# Fitting a minibinder to a terminase small subunit

How does a small protein grip a surface that mixes oily side chains with charged ones? Burying nonpolar groups is favorable, but stripping water from a charge costs energy unless a partner compensates. This mostly helical site on the terminase small subunit from Devosia has phenylalanines and leucines alongside aspartates and glutamates.

Target sequence: MSDEAHGRLVEIKTKFYNEAVKPGGVSRSGAQTAATRSVTAVKLQVEQQLDACVTPLADALRNWPIADMAKSCEQASQVRDLAGLADMHLLTEVAMHSFDCLDAVLIDGAGMERAEAVCYADALVFARQHRGSNLELFRPLLKDLESLTTLVIQRNKKTA

Starting minibinder, 82 residues: DPPRVNVKVYLLIGSVEFASIDFRLTDDPEEKKRLAEEIKTSLQSLIDINEEYGSSDPRVKSLITNFFKSLDPDHIKKVFAQ

Structure prediction before any mutation:
């Protein structure tokens, strides 16, 4: 049994509890100002636009192969950019990996498998549902997503 | 062992943990029932992954086994009673 794997599991469990019992993963007392209201209004608009991109992107990934790759790449880019504006750091990172992977499929002909595409769909839905600003809680997930993305990108890139 | 299996394991563990916290906090019986089904489905998926990959991948087996050992038996009993 790997000490790294055991330590990662314990760390994940502890951090998930702390994030889940706090609104937005951060304690916010007394933040009821007009400036806060303006930021909240922009964030709500961005969240509505995010759902319009995340849902069809995840559906397309679950129905691999994607019929309209250019549209799905655009949706991944939009999720990354919109999540960044709303300070949804986990979703930003998941969308970045999703975009890099889909772009490699579209431009370089990288070979993604259906089970891999479903992983990105599941990760996008998870990240949208459990948005948090603390990437350390999700570092093991993001590390494995990075490894998956590297695997897909390198699958068609052969050293001469 | 492909990275996609580890991704799926971490997502399922996360889903159980978040749904379990919401299950404890909600007073709505319809929401409790929905969350219990989510937890049960996620646990079954982890069992299925362990059956498929656990004998050939010690990391996957260790992750899933240690997670199951960390579960509160009283909580799990309440989830399955829904």
């Amino acid at each position: 049994m790997s000490d790294e794997a055991h330590g990662r599991l314990v760390e994940i469990k502890t951090k998930f509890y702390n994030e889940a019992v706090k609104p937005g993963g951060v304690s916010r007392s007394g933040a009821q100002t007009a400036a806060t209201r303006s930021v909240t209004a922009v964030k709500l608009q961005v969240e509505q636009q995010l759902d319009a991109c995340v849902t069809p992107l995840a559906d397309a990934l679950r129905n691999w192969p994607i019929a309209d790759m250019a549209k799905s790449c655009e949706q991944a880019s939009q999720v990354r950019d919109l999540a960044g504006l709303a300070d949804m750091h986990l979703l930003t990172e998941v969308a970045m990996h999703s975009f890099d992977c889909l772009d490699a499929v579209l431009i370089d002909g990288a070979g993604m498998e259906r089970a891999e595409a479903v992983c990105y769909a599941d990760a996008l839905v998870f990240a949208r549902q459990h948005r948090g600003s603390n990437l350390e809680l999700f570092r093991p997930l993001l590390k494995d997503l990075e490894s998956l993305t590297t695997l897909v990108i390198q699958r068609n890139k052969k050293t001469a | 062992d492909p990275p996609r299996v580890n991704v799926k394991v971490y997502l399922l563990i996360g889903s159980v943990e978040f749904a379990s916290i919401d299950f404890r906090l909600t007073d709505d019986p319809e929401e409790k029932k929905r969350l219990a089904e989510e937890i049960k489905t996620s646990l079954q998926s982890l069992i299925d992954i362990n059956e498929e990959y656990g004998s050939s991948d010690p990391r996957v087996k260790s992750l899933i086994t240690n997670f199951f050992k960390s579960l509160d038996p009283d909580h799990i009993k309440k989830v399955f009673a829904q």

All structures and binding effects here come from computation, not measurement. Each mutant is made from, and compared with, the best binder so far, called the working design. Residues belong to the binder unless identified as the target's.

## G14->L

Problem: Does G14->L outperform the starting design at binding?

Solution: Yes, it is predicted to. Glycine, in helix 1, only grazes target F16 and F126. Leucine rests against both and reaches target F138 and L141, probably filling a hydrophobic gap. This becomes the working design.

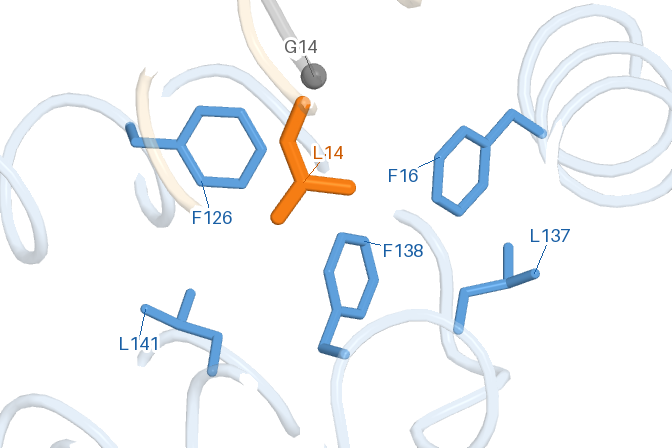
G14->L, with the old residue gray, the new one orange, and target F16, F126, F138 and L141 blue. These views use one predicted model apiece and draw its polar contacts as dashes; the text goes by what most predictions agree on, which may be fewer bonds.

## P3->S, R4->I, D72->Y

Problem: What happens to binding in this mutant?

Solution: Predicted binding falls sharply. Early in helix 1, P3 covers target S147, L148 and L151; serine keeps only the middle contact. I4 trades target L148 for C119, loop residue Y72 brushes target V10, and the binder shifts. Lost packing may contribute.

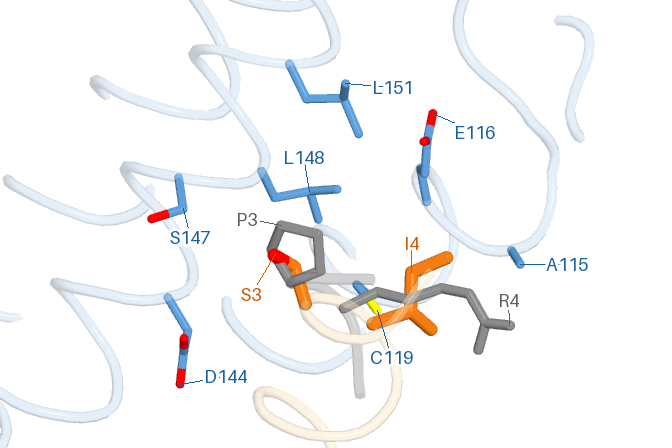
P3->S and R4->I near target E116, C119, L148 and L151.

## S15->E

Problem: Does S15->E hurt or help binding?

Solution: Neither, by prediction. Glutamate extends from helix 1 to lie against target F126, which serine hardly reaches, but brings no evident benefit. S15 stays.

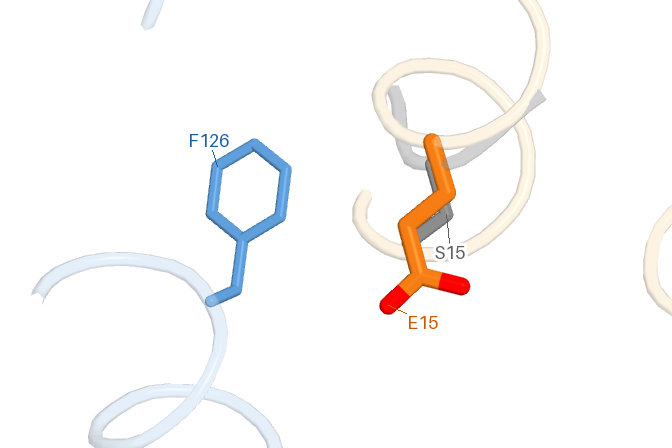
S15->E beside target F126.

## L11->I, F18->N

Problem: Does this helix 1 pair outperform the working design?

Solution: No, it is predicted to underperform badly. I11 keeps leucine's contacts with target D122, A123, F126 and L141. N18 hydrogen-bonds to target H130 but gives up phenylalanine's packing against target F16, F126 and F138, plausibly the costlier change.

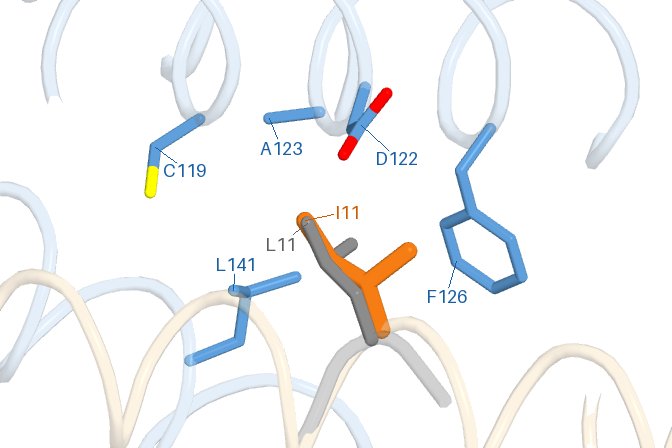
L11->I among target D122, A123, F126 and L141.

## R4->Y, F18->K

Problem: How does binding respond to these mutations?

Solution: It is expected to go down. Y4 retains arginine's contacts with target A115, E116 and L148 and adds target C119. K18 meets target F16 and Q129 but leaves target F126, H130 and F138. Lysine probably suits that aromatic patch poorly, though neither mutation is tested alone.

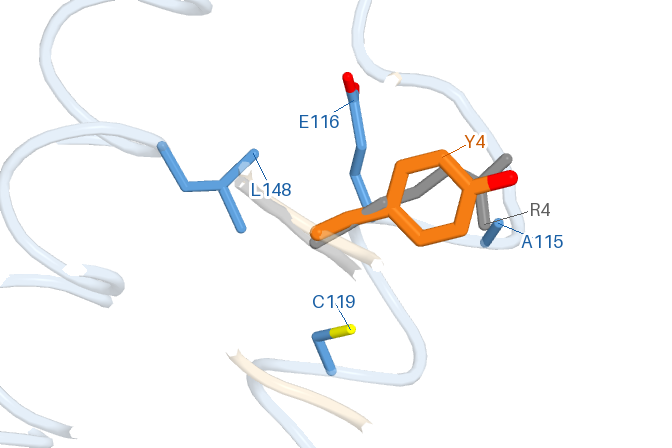
R4->Y beside target A115, E116, C119 and L148.

## R4->A

Problem: Does R4->A hurt or help?

Solution: It hurts predicted binding. Alanine only skims target E116, C119 and L148, and the binder moves. Arginine's long side chain may steady this end of the helix in the current design.

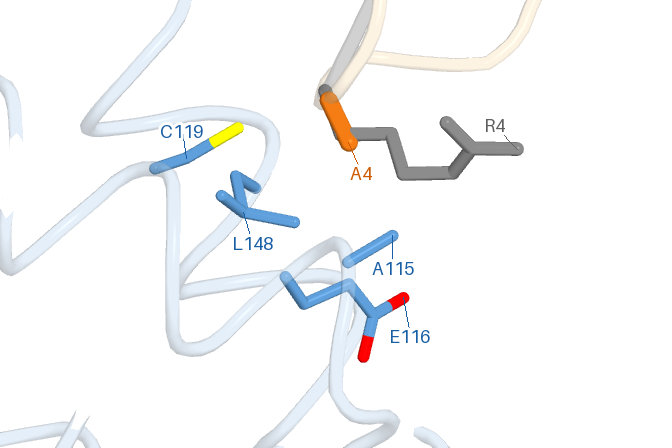
R4->A near target A115, E116, C119 and L148.

## R4->V, L11->Y, F18->H

Problem: Does this mutant outperform the working design?

Solution: No, its predicted binding is far weaker. Three residues that pack against the target change together, and the mutant cannot be placed reliably, so there are no new contacts to interpret.

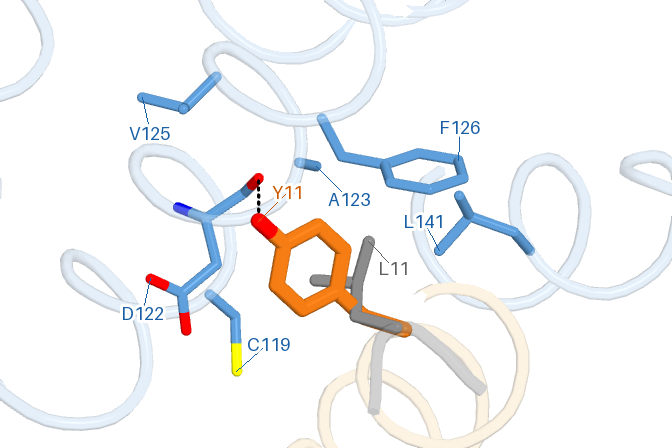
L11->Y with target D122, A123, F126 and L141.

## P3->L, N66->V, S70->I

Problem: What happens to binding with these mutations?

Solution: Computed binding drops steeply. L3 keeps proline's partners. In helix 3, V66 gains contact with target H6, and I70 with target V10 and K13, including a backbone hydrogen bond. The binder shifts and N6 leaves target D144, but the contacts don't clearly explain so large a loss.

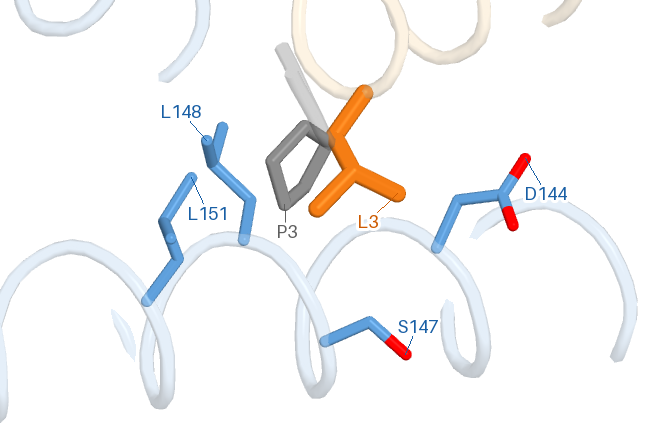
P3->L beside target S147, L148 and L151.

## N6->L, Y10->Q, S15->E

Problem: Do these helix 1 mutations hurt or help?

Solution: They help predicted binding, and all three carry forward. Q10 keeps tyrosine's packing against target P140 and L141 and adds a hydrogen bond to target D144, whose carboxylate suits an amide donor. L6, like asparagine, touches that aspartate, and E15 meets target F126. As the binder resettles, V7 reaches target L148 and F18 reaches target L137. S15->E alone is neutral, hinting that the other two or the combination matter.

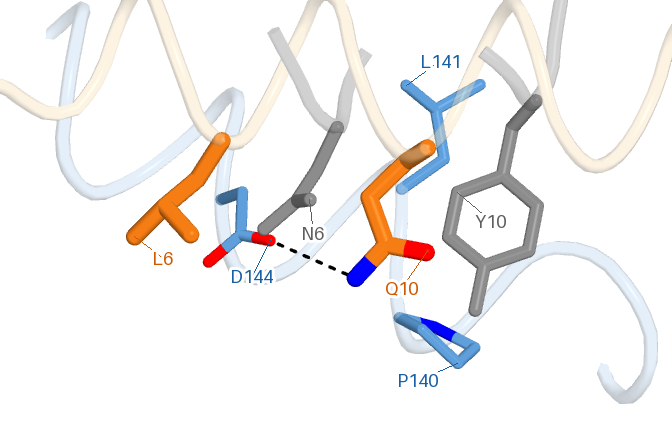
N6->L and Y10->Q near target P140, L141 and D144.

## P3->L, L6->Q, L14->M

Problem: Does this mutant outperform the new working design?

Solution: No, it is predicted to underperform. L3 and M14 keep their predecessors' partners, but Q6 scarcely meets target D144, and F18 loses target L137. The fit may be looser, with no single mutation clearly responsible.

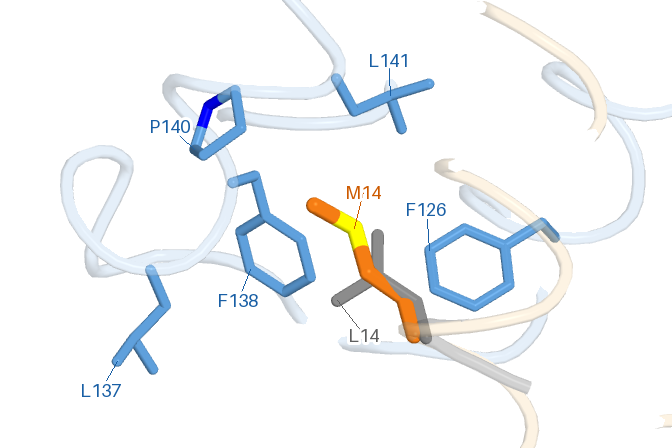
L14->M among target F126, F138 and L141.

## R4->A on the updated design

Problem: What does R4->A do to binding now?

Solution: Predicted binding stays put. Alanine again makes only glancing contacts, P3 loses target S147, and K8 loses its salt bridge to target D122. The three recently adopted mutations may make arginine less necessary. R4 is retained.

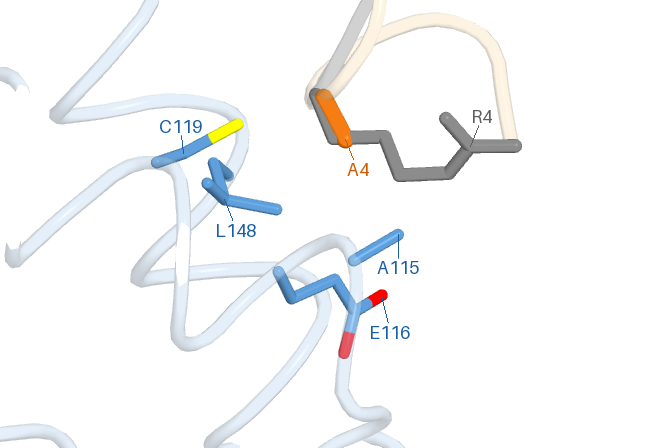
R4->A beside target A115, E116, C119 and L148.

## L6->Q

Problem: Does L6->Q alone hurt or help?

Solution: Neither, as modelled. Glutamine lies against target D144 as leucine does, although the binder shifts and F18 loses target L137. Position 6 apparently need not be hydrophobic. L6 stays.

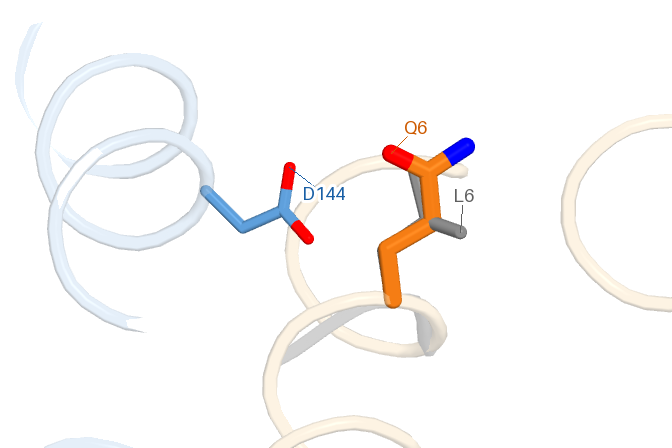
L6->Q beside target D144, with the old binder overlaid on the new pose.

## D22->K, D72->P

Problem: Does this pair outperform the working design?

Solution: No, they are predicted to perform alike. Neither position 22 in helix 1 nor position 72 in the loop holds the target steadily, before or after. Contacts rearrange elsewhere without net benefit, and both aspartates stay.

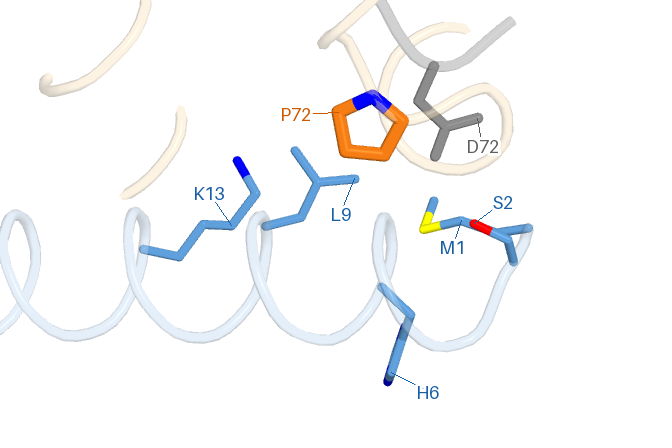
D72->P with target H6, L9 and K13.

## D72->H

Problem: What happens to binding with D72->H?

Solution: It is expected to hold level. Neither residue makes lasting target contact, which probably explains the indifference. The working design is unchanged.

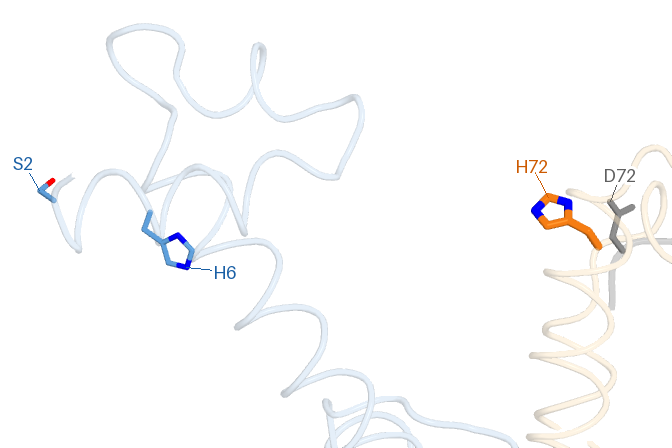
D72->H with target S2 and H6.

## L14->Y, E17->L, F18->N

Problem: Do these helix 1 mutations hurt or help?

Solution: They hurt predicted binding greatly. Y14 keeps leucine's partners and hydrogen-bonds to the backbone of target L137, while position 17 remains unengaged. N18 merely brushes target F126, where phenylalanine also covers target H130, L137 and F138. Suspicion again falls on the missing ring.

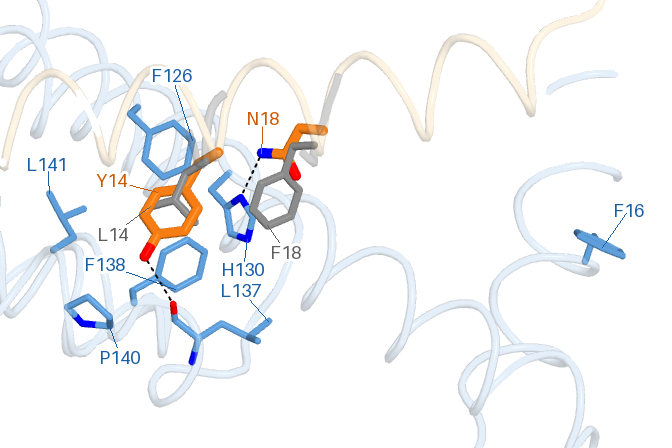
L14->Y and F18->N among target F126, H130, L137 and F138.

## L14->I, D72->K

Problem: Does this mutant outperform the working design?

Solution: No, its computed binding is weaker. I14 still touches target F126, F138 and L141, and position 72 remains free. Isoleucine's branch near the backbone may fit less well, but D1 also approaches the like charge of target E113, so the cause is uncertain.

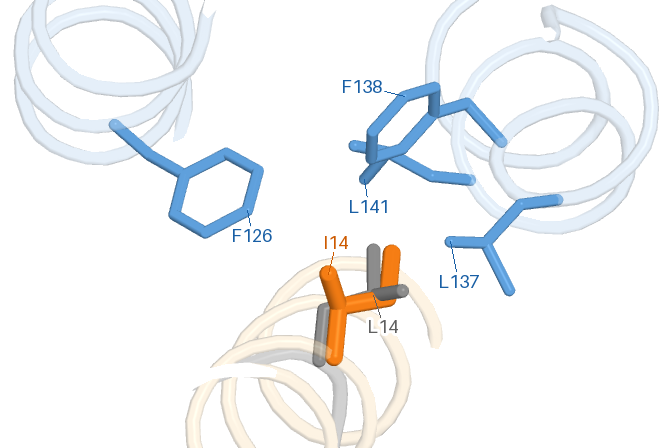
L14->I among target F126, F138 and L141.

## P3->S, E17->L, S70->F

Problem: How does binding respond to this combination?

Solution: Predicted binding plunges. S3 loses all of proline's contacts, L17 newly meets target D122, and position 70 stays unengaged. The shifted binder also loses the K8 salt bridge, suggesting that helix 1 is seated less well.

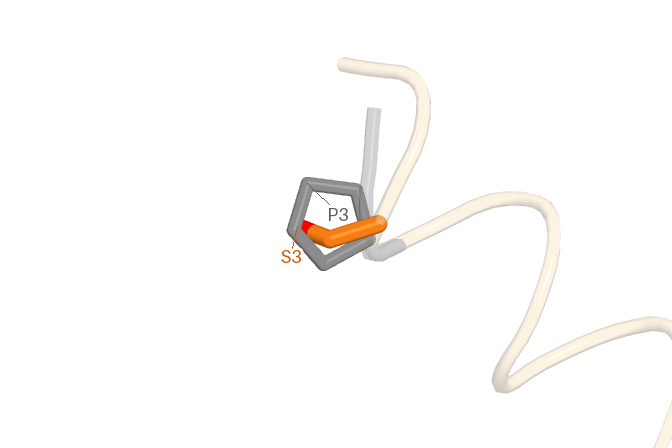
P3->S, with the old binder overlaid on the new pose.

## T65->E, F67->H

Problem: Do these helix 3 mutations hurt or help?

Solution: They help predicted binding, and both are kept. Neither position touches the target steadily, before or after. Elsewhere, L14 and E17 gain target F16, and F18 exchanges target L137 for E19. The effect may be indirect; the contacts don't establish how.

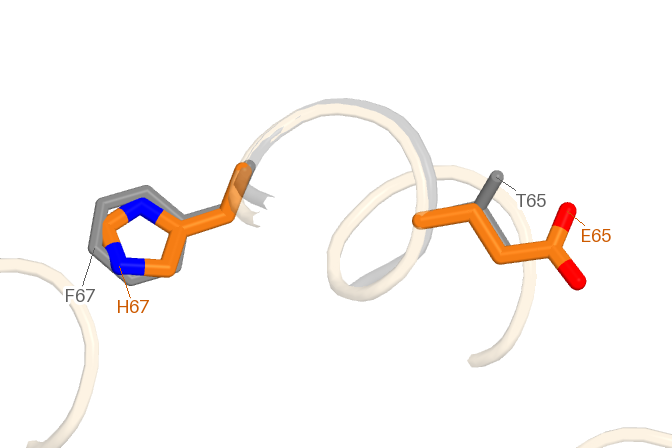
T65->E and F67->H, with the old binder overlaid on the new pose.

## What this target wants

The best design carries N6->L, Y10->Q, G14->L, S15->E, T65->E and F67->H, and is predicted to bind far better than the start.

Final sequence: DPPRVLVKVQLLILEVEFASIDFRLTDDPEEKKRLAEEIKTSLQSLIDINEEYGSSDPRVKSLIENHFKSLDPDHIKKVFAQ

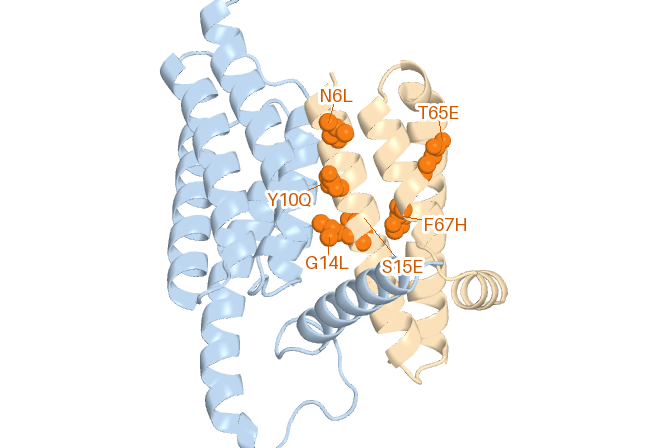
The final complex, with the target pale blue, the binder pale orange and the mutated side chains as orange spheres.

The predictions favor a hydrophobic stripe along helix 1, with L11, L14 and F18 gathered around target F126 and its neighbors. Leucine at 14 is the only mutation that helps on its own. P3 and V7 extend the stripe to target L148, while I21 and L25 meet target Y17 at the other end.

The favored design also gives the target's acids polar partners: K8 pairs with target D122, and Q10 and R59 with target D144. Positions 6, 15 and 72 tolerate some change, while the value of a long side chain at 4 depends on the surrounding design.

The predictions discourage replacing P3 or trading F18 for a polar residue. Every such mutant fares worse, although each carries other mutations too. Preserve that nonpolar packing first, since an added hydrogen bond does not appear to repay its loss.